# A nanobody against a HEPN domain

The nanobody (VHH) studied here covers a mostly helical surface of a Cthe-2314-like HEPN domain-containing protein from Flavobacterium. The patch mixes exposed hydrophobic side chains with polar and acidic ones. All structures and outcomes below are computed predictions, plausible but untested by experiment.

Target sequence: MTSLDKIYNHSFTLEMGDDLSTKDIDKENYTELEYYVNNTQFYFVHFLSLLSQLDNAVSLLNNFSYNKKNKISRGDHLTYNVENYMIRVVSVTDRLLQFINMAFYLKVDESKVNYKKIIDNPKIKNSTLETLYLELKQILNHYYNDRNSVVHRHSYANKELYRLQALYHTTLTERYIERNSAEEVKKLKYVRSQALKKFTEKVKLQFTETNEACFGIILQMLDILHEEYNSNKEKL

Starting binder: QLQLVESGGGLVQAGGSMRLSCAASRNLFIVLMGWHRQAPGKQRELVAKIGNKKANYADSVKGRFTISRDNTKNTVYLQMNSLKVEDTAVYYCAAYSFAANQQYWGQGTQVTVSS

Backbone model:
């Protein structure tokens, strides 16, 4: 059973099924308790959706069916998915702050939620939850500079990936095939395929290890968040 | 994708018992599981549903049917006791996933109660 499966089977996660409201949010008045439960569900679902997408991003590194209509090279497909993972994985801490804000009923406006406003709150500061959040942030620190470059400066810079992109864009053109023997073309296709496989396996292992480390810490945080959720349900 | 596989249907005499099972192929944040049924010429109706621990039943089956869930196996069960001819229907497993924001259905299993 994967760490993500354990998160999905966590008692807090499953309790969301018991707490689902049949009310139409847009058409009915909610009590403060109903408002708290519904909004905690909203941020919890969006947080878990991000974790699911990190798992999907790993699967998509090599699970691509070629379709003549798509016209995307294997090198470009791989670059896209590596960048997608980097953007998503660093968002885990930001989405988690939104969830903590609601679960602890801190009432910070969504647009003003940040590390300082949440973690400096007396309920969080110097707690086990703060410690776990910082451990999570340390794991993700490896990706922070690459994500900032991709978003603000330049595409993900990796020499091995650049070499793969070049192999897929330049070496088996129609002209190259016409000028060379069938055996030479076959050898180059094999070399290209093996280089792609090797790099894909490398990043798939790296991202899988990152996911498992993050999900392990998140499992521990869910115990704490679940206790706070139930405490607040009782008070409201 | 999520697939739901039902088992346990068939023919039973009135007053008898039957247990339905439904296994989900994977866990995609499944917050509710349950059973619906559809008799010939009638609309599909909820029979029972279960979240973590809270179960809900249609009035017509209360006291006779028990729903349970084994989250380690991603499986929901419906224990049907004191069966009546009017319980005859195709029974459909249902699961609601928050990750997919979607309800999934099994293919259905026939339950026939003879007098």
């Amino acid at each position: 059973m994967t760490s993500l499966d354990k998160i999905y089977n966590h008692s807090f996660t499953l309790e969301m099924g018991d707490d689902l409201s049949t009310k139409d949010i847009d058409k009915e008045n909610y009590t403060e308790l109903e408002y708290y439960v519904n909004n905690t569900q909203f941020y919890f679902v969006h947080f878990l959706s991000l974790l699911s997408q990190l798992d999907n991003a790993v699967s998509l590194l090599n699970n691509f069916s070629y379709n003549k209509k798509n016209k995307i090279s294997r090198g470009d497909h791989l670059t896209y998915n590596v960048e997608n993972y980097m953007i998503r994985v660093v968002s885990v801490t930001d989405r988690l702050l939104q969830f903590i804000n609601m679960a602890f009923y801190l009432k910070v406006d969504e647009s003003k939620v940040n590390y300082k406003k949440i973690i400096d709150n007396p309920k969080i500061k110097n707690s086990t939850l703060e410690t776990l959040y910082l451990e999570l942030k340390q794991i993700l620190n490896h990706y922070y500079n690459d994500r900032n470059s991709v978003v603000h400066r330049h595409s993900y810079a990796n020499k091995e990936l650049y070499r793969l992109q070049a192999l897929y864009h330049t070496t088996l053109t129609e002209r190259y095939i016409e000028r060379n023997s069938a055996e030479e073309v076959k050898k180059l296709k094999y070399v290209r395929s093996q280089a792609l496989k090797k790099f894909t396996e490398k990043v798939k292992l790296q991202f899988t290890e990152t996911n498992e480390a993050c999900f392990g810490i998140i499992l521990q945080m869910l115990d704490i968040l679940h206790e706070e959720y139930n405490s607040n349900k009782e008070k409201l | 994708q999520l697939q739901l596989v039902e088992s346990g249907g068939g023919l039973v005499q009135a007053g008898g018992s039957m247990r339905l099972s439904c296994a989900a192929s994977r866990n995609l944040f499944i917050v509710l599981m349950g059973w619906h049924r559809q008799a010939p010429g009638k609309q599909r109706e909820l029979v029972a549903k279960i979240g973590n621990k809270k179960a809900n039943y249609a009035d017509s089956v209360k006291g006779r049917f028990t729903i349970s869930r084994d989250n380690t196996k991603n499986t929901v069960y419906l224990q049907m006791n004191s069966l009546k001819v009017e319980d005859t229907a195709v029974y459909y497993c249902a699961a609601y996933s928050f990750a997919a924001n979607q309800q999934y259905w099994g293919q259905g299993t026939q339950v026939t109660v003879s007098s």

Numbering is sequential along each chain and follows no antibody scheme. At the start, the binder's CDR1 loop lies over target Y8, T13 and G17, CDR2 meets target L14 and D18, and CDR3 sets F98 against target M16, L20 and V45. Each round mutates the parent, the best binder so far, and is judged against it.

## Around the three CDR loops

Round 1. Good or bad for predicted binding: N52S/A55T?

Result: Good, and this variant becomes the parent. Binder S52 keeps the asparagine's contact with target L14 and its backbone hydrogen bond to target D18, while adding a side-chain bond to that aspartate. Binder position 55 has no steady contact before or after. The pose shifts: binder K54 gains a salt bridge to target D19, and binder N27 loses target Y8 and N9. A hydroxyl plausibly suits this acidic spot, but neither mutation is tested alone.

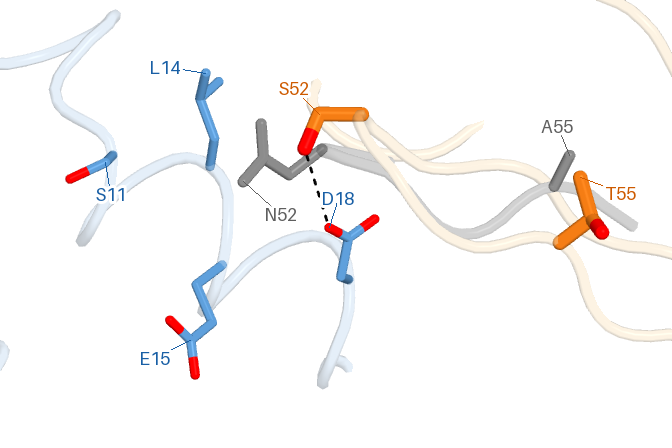
N52S/A55T near target L14 and D18, with old side chains gray, new ones orange and target residues blue. Dashes in these pictures mark polar contacts in a single prediction; the description keeps to bonds found in a majority of the models.

Round 2. Does L28F give better predicted affinity than the parent has?

Result: No, far poorer. Binder L28 has no steady target contact, yet phenylalanine here leaves the nanobody without a reliable placement. The contacts do not explain why.

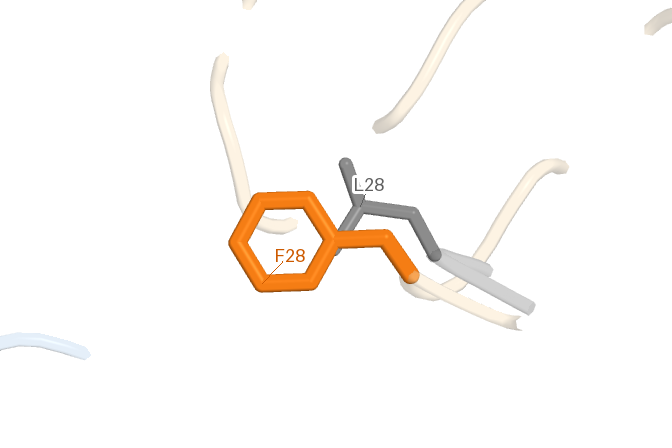
L28F, with no target residue close enough to draw.

Round 3. What verdict would you give S97T for binding the target?

Result: Unfavourable; predicted binding falls steeply. Binder S97 makes no lasting contact, and the variant has no dependable pose. Threonine's extra methyl group may disturb the shape of CDR3 beside binder F98.

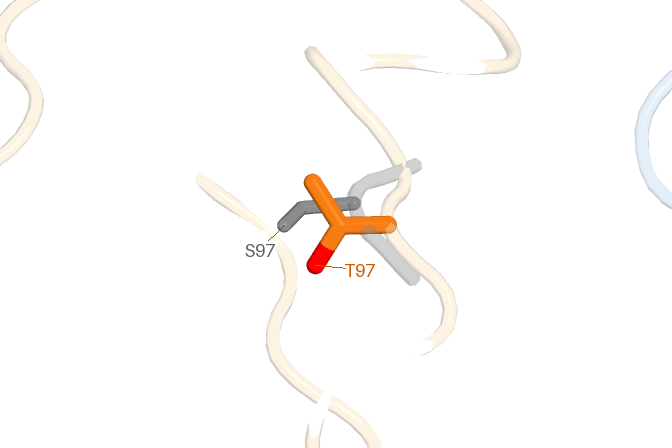
S97T, with no target residue within drawing range.

Round 4. Does V31M/K54A make the modelled association less stable?

Result: Yes, much less stable. In the parent, binder V31 rests on target G17, while binder K54 touches target D18 and pairs with D19, though near the like charge of target K233. The variant cannot be placed with confidence. Crowding by methionine, loss of the salt bridge or both could be responsible.

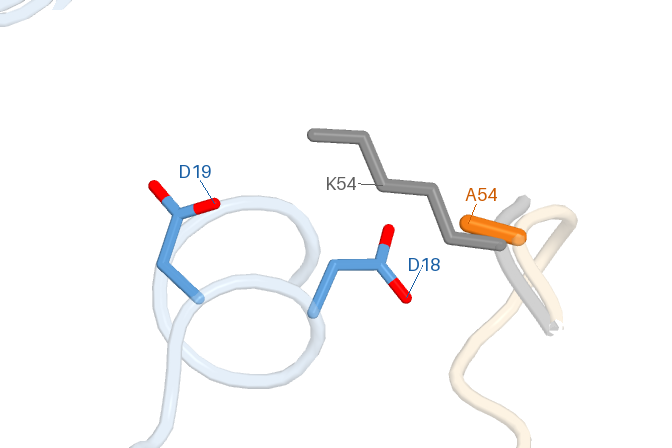
K54A laid onto the parent's pose, beside target D18 and D19.

## CDR1 and its neighbouring loops

Round 5. Is predicted binding diminished in the L28F/F29G/Y96F variant?

Result: No, it is greatly enhanced, and all three mutations carry forward. Binder F28 now lies against target Y8, while G29 only grazes that ring and gives up F29's contact with target D5. Binder F96 touches target L20 more lightly than the tyrosine does. Binder N27 regains its hydrogen bond to target N9 and binder F98 reaches target F44, although the side-chain bond to target D18 and the salt bridge to D19 go.

Since L28F alone fares badly, its effect depends on its companions. Glycine may give CDR1 the room or flexibility to use the new ring, but Y96F could also contribute.

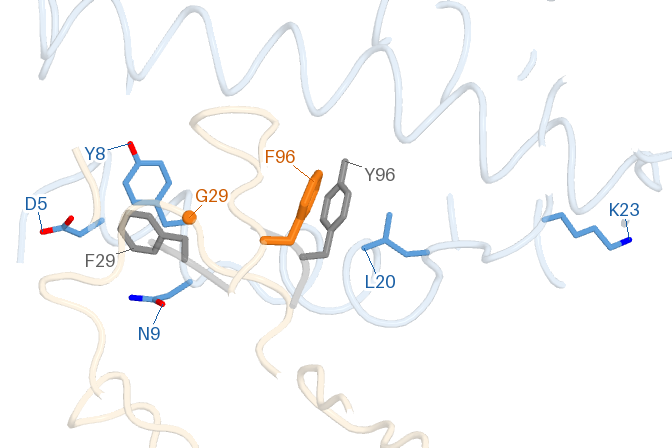
F29G and Y96F with target D5, Y8, N9 and L20.

Round 6. Good or bad for predicted binding: G29L/N101D?

Result: Very bad. In the parent, binder G29 brushes target Y8 and binder N101 sits against target V45; the variant finds no convincing pose. Leucine may constrain CDR1, and aspartate would bring a charge to a hydrophobic contact, but the effects cannot be separated.

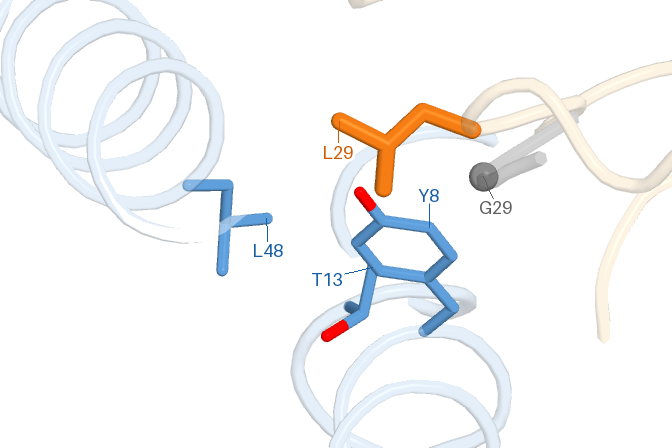
G29L with target Y8, T13 and L48.

Round 7. Does G29L/S52T improve on the parent's predicted affinity?

Result: No, it is far poorer, again with no trustworthy pose. Threonine adds a branch where binder S52 fits against target L14 and D18. G29L is shared with the previous round, which makes it a suspect without isolating it.

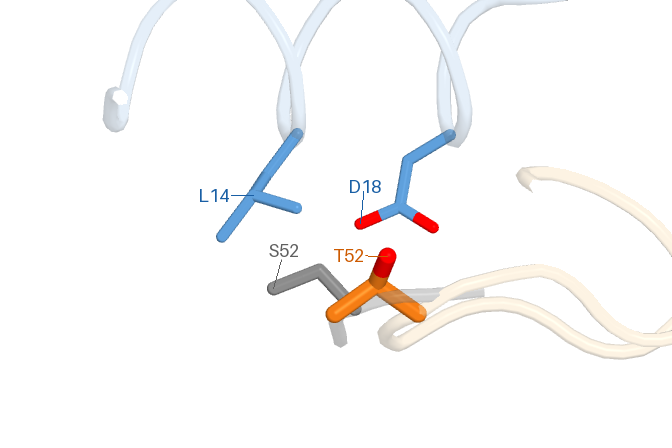
S52T beside target L14 and D18.

## Along the target's Y8 to L20 stretch

Round 8. What verdict would you give V31Q?

Result: Unfavourable; predicted binding goes down. Binder Q31 leans on target T13 instead of G17. The bonds to target D18 and D19 lost in round 5 return, but binder N27 loses target N9 and binder F98 loses target L20. A helical glycine leaves a shallow hollow, which compact valine probably fits better than long, polar glutamine.

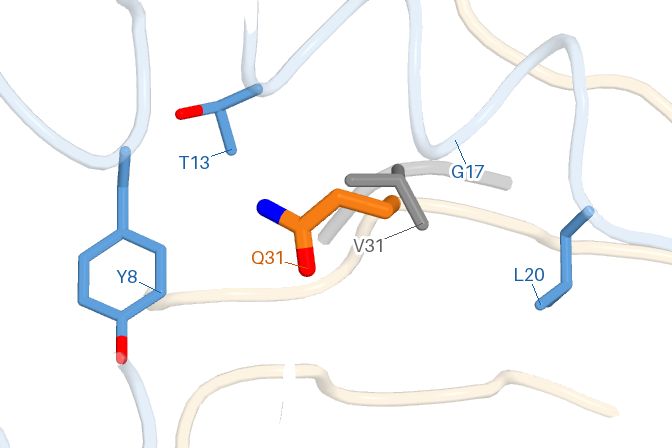
V31Q with target Y8, T13, G17 and L20.

Round 9. Does G29F/V31I/A99P make the modelled complex less stable?

Result: Yes, by a wide margin. Binder F29 meets target Y8 as binder F28 leaves it, and binder I31 spreads beyond target G17 to T13 and L14. Binder P99 still touches target Y8 but lacks alanine's backbone hydrogen bonds to target S49 and S52. Proline has no amide hydrogen to donate, so it is a plausible cause, though not an isolated one.

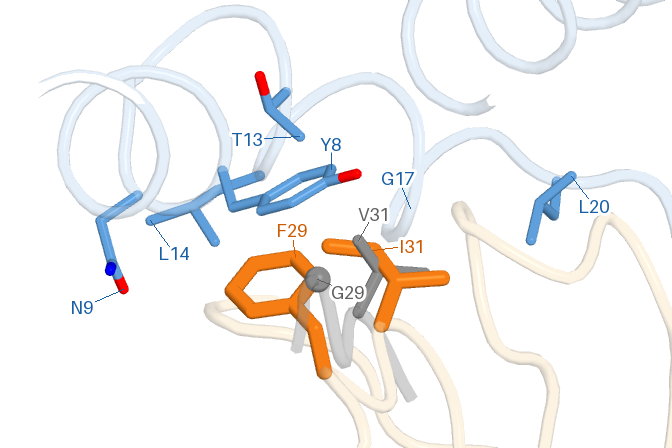
V31I and G29F with target Y8, T13, L14 and G17.

Round 10. Is predicted binding diminished in G29F/S52N/F96Y?

Result: Yes, severely. These reversions leave binder F28 next to F29, which covers target I7, Y8, T13 and L48. Binder N52 keeps the serine's contacts, and binder Y96 sits more fully on target L20. However, target Y8 loses binder F28 and A99, and target N9 loses binder N27. The added hydrophobic contact apparently does not repay what it displaces.

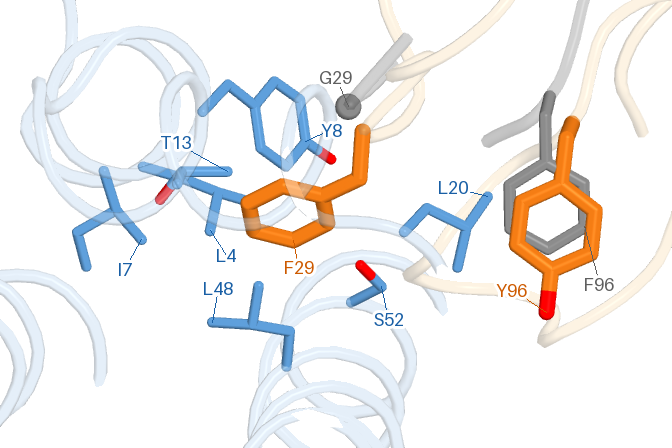
G29F and F96Y with target I7, Y8, T13, L20 and L48.

Round 11. Good or bad for predicted binding: V31N/N101Q?

Result: Very bad. Binder N31 stays on target G17 and adds a hydrogen bond to the backbone of target L14, while binder Q101 keeps the contact with target V45. But the pose shifts, separating binder L32 from target L20 and binder S52 from target L14, and breaking binder K53's backbone bond to target D18. The new polar bond may come at the expense of the wider fit.

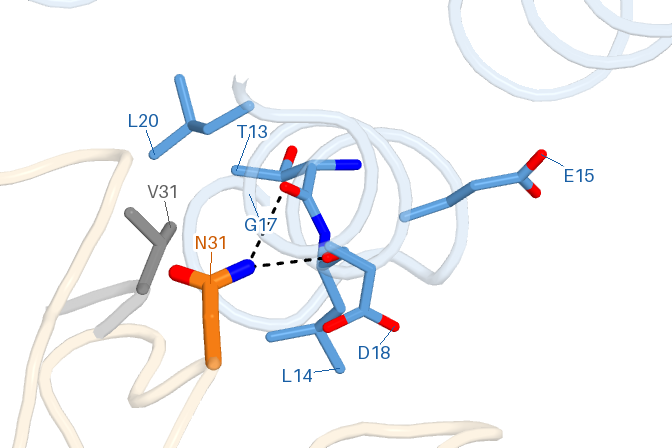
V31N with target T13, L14, G17 and D18.

## The rim of the interface and adjoining positions

Round 12. Does N27P/K49L/G51K give better predicted affinity than the parent has?

Result: No, far poorer, and no reliable pose emerges. Proline removes the binder amide that bonds to target N9. Binder K49 and G51 only skim target T22 and D18, respectively. Lysine might seem suited to that aspartate, but there may be no room for it in place of glycine.

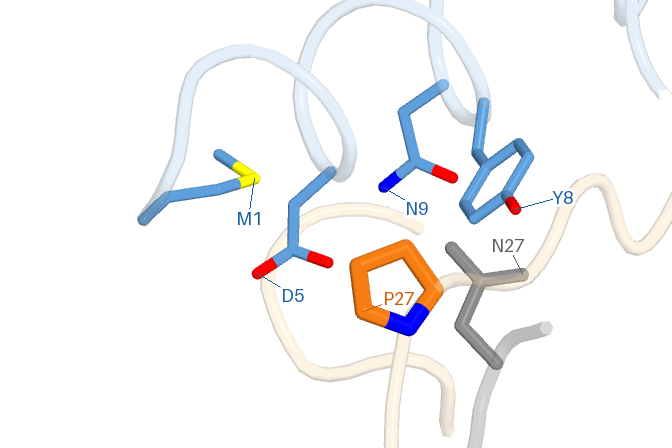
N27P with target D5, Y8 and N9.

Round 13. What verdict would you give V31S/G51K/S52N?

Result: Unfavourable; predicted binding drops sharply, and the binder's placement is uncertain. Serine removes valine's hydrophobic cover over target G17, while the other mutations add bulk near target D18. G51K recurs from the previous round, but its own share of the loss is unknown.

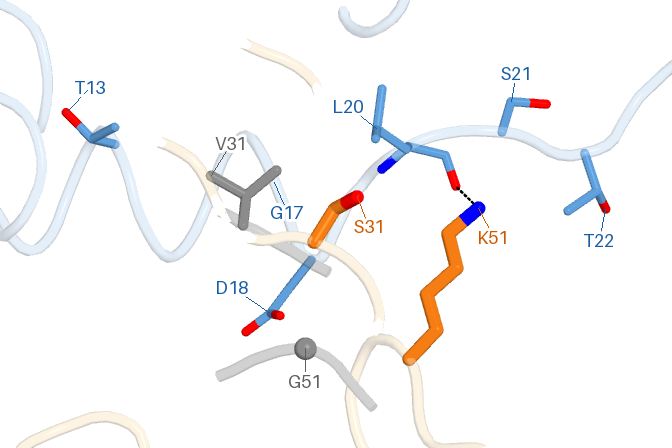
V31S and G51K with target G17, D18, L20 and T22.

Round 14. Does G29Y make the modelled association less stable?

Result: No, stability is about the same, and the parent stays. Where glycine just brushes target Y8, binder Y29 rests against it and hydrogen-bonds to target D5. Binder L46 and K49 also reach target T22. These gains seem to offset losses between binder N27, F28 and F98 and target N9, Y8 and F44, respectively. Bulk alone therefore cannot explain the earlier results at this position.

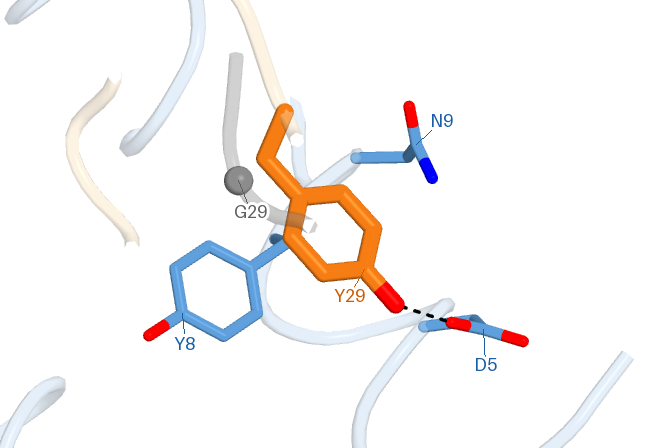
G29Y with target D5, Y8 and N9.

Round 15. Is predicted binding diminished in the A100G variant?

Result: No, it is enhanced, and the mutation is kept. Neither residue at binder position 100 steadily touches the target, and binder F28 even loses its contact with target Y8. The contacts do not account for the gain; glycine may let CDR3 adopt a less strained shape.

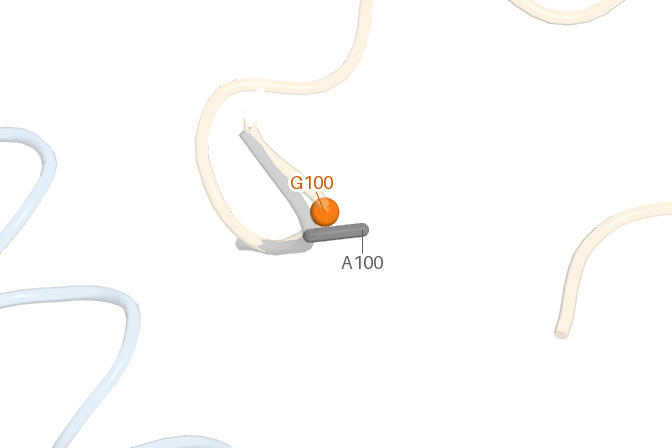
A100G, with no target residue near enough to show.

## The whole interface

The best design carries L28F/F29G/N52S/A55T/Y96F/A100G and is predicted to bind far better than the starting nanobody, with a confidently modelled interface.

Final binder: QLQLVESGGGLVQAGGSMRLSCAASRNFGIVLMGWHRQAPGKQRELVAKIGSKKTNYADSVKGRFTISRDNTKNTVYLQMNSLKVEDTAVYYCAAFSFAGNQQYWGQGTQVTVSS

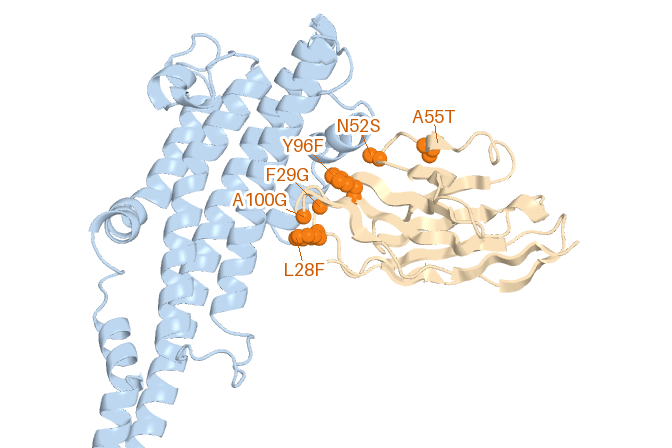
The final complex, with the target pale blue, the binder pale orange and side chains that differ from the start as orange spheres.

The predictions favour a hydrophobic centre. Aromatic binder F98 spans target M16, G17, L20, F44 and V45, with binder L32 and F96 also against target L20. Compact binder V31 covers target T13 and G17; every variant replacing it fares worse, although only V31Q is tested alone.

Around that centre, they favour hydrogen bonds from binder N27 to target N9 and from binder S52, K53 and K54 to target D18, the latter involving backbone atoms. Small binder A99 sits by target Y8 and neutral binder N101 by target V45. Glycine suits binder positions 29 and 100, with tyrosine about as good at 29.

The predictions argue against S97T, V31Q and L28F without its companions. Less certainly, because they appear only in combinations, they disfavour proline at binder positions 27 and 99, leucine or phenylalanine at 29, lysine at 51, and replacing K54 or N101. On this surface, an added contact is worth weighing against the ones it displaces.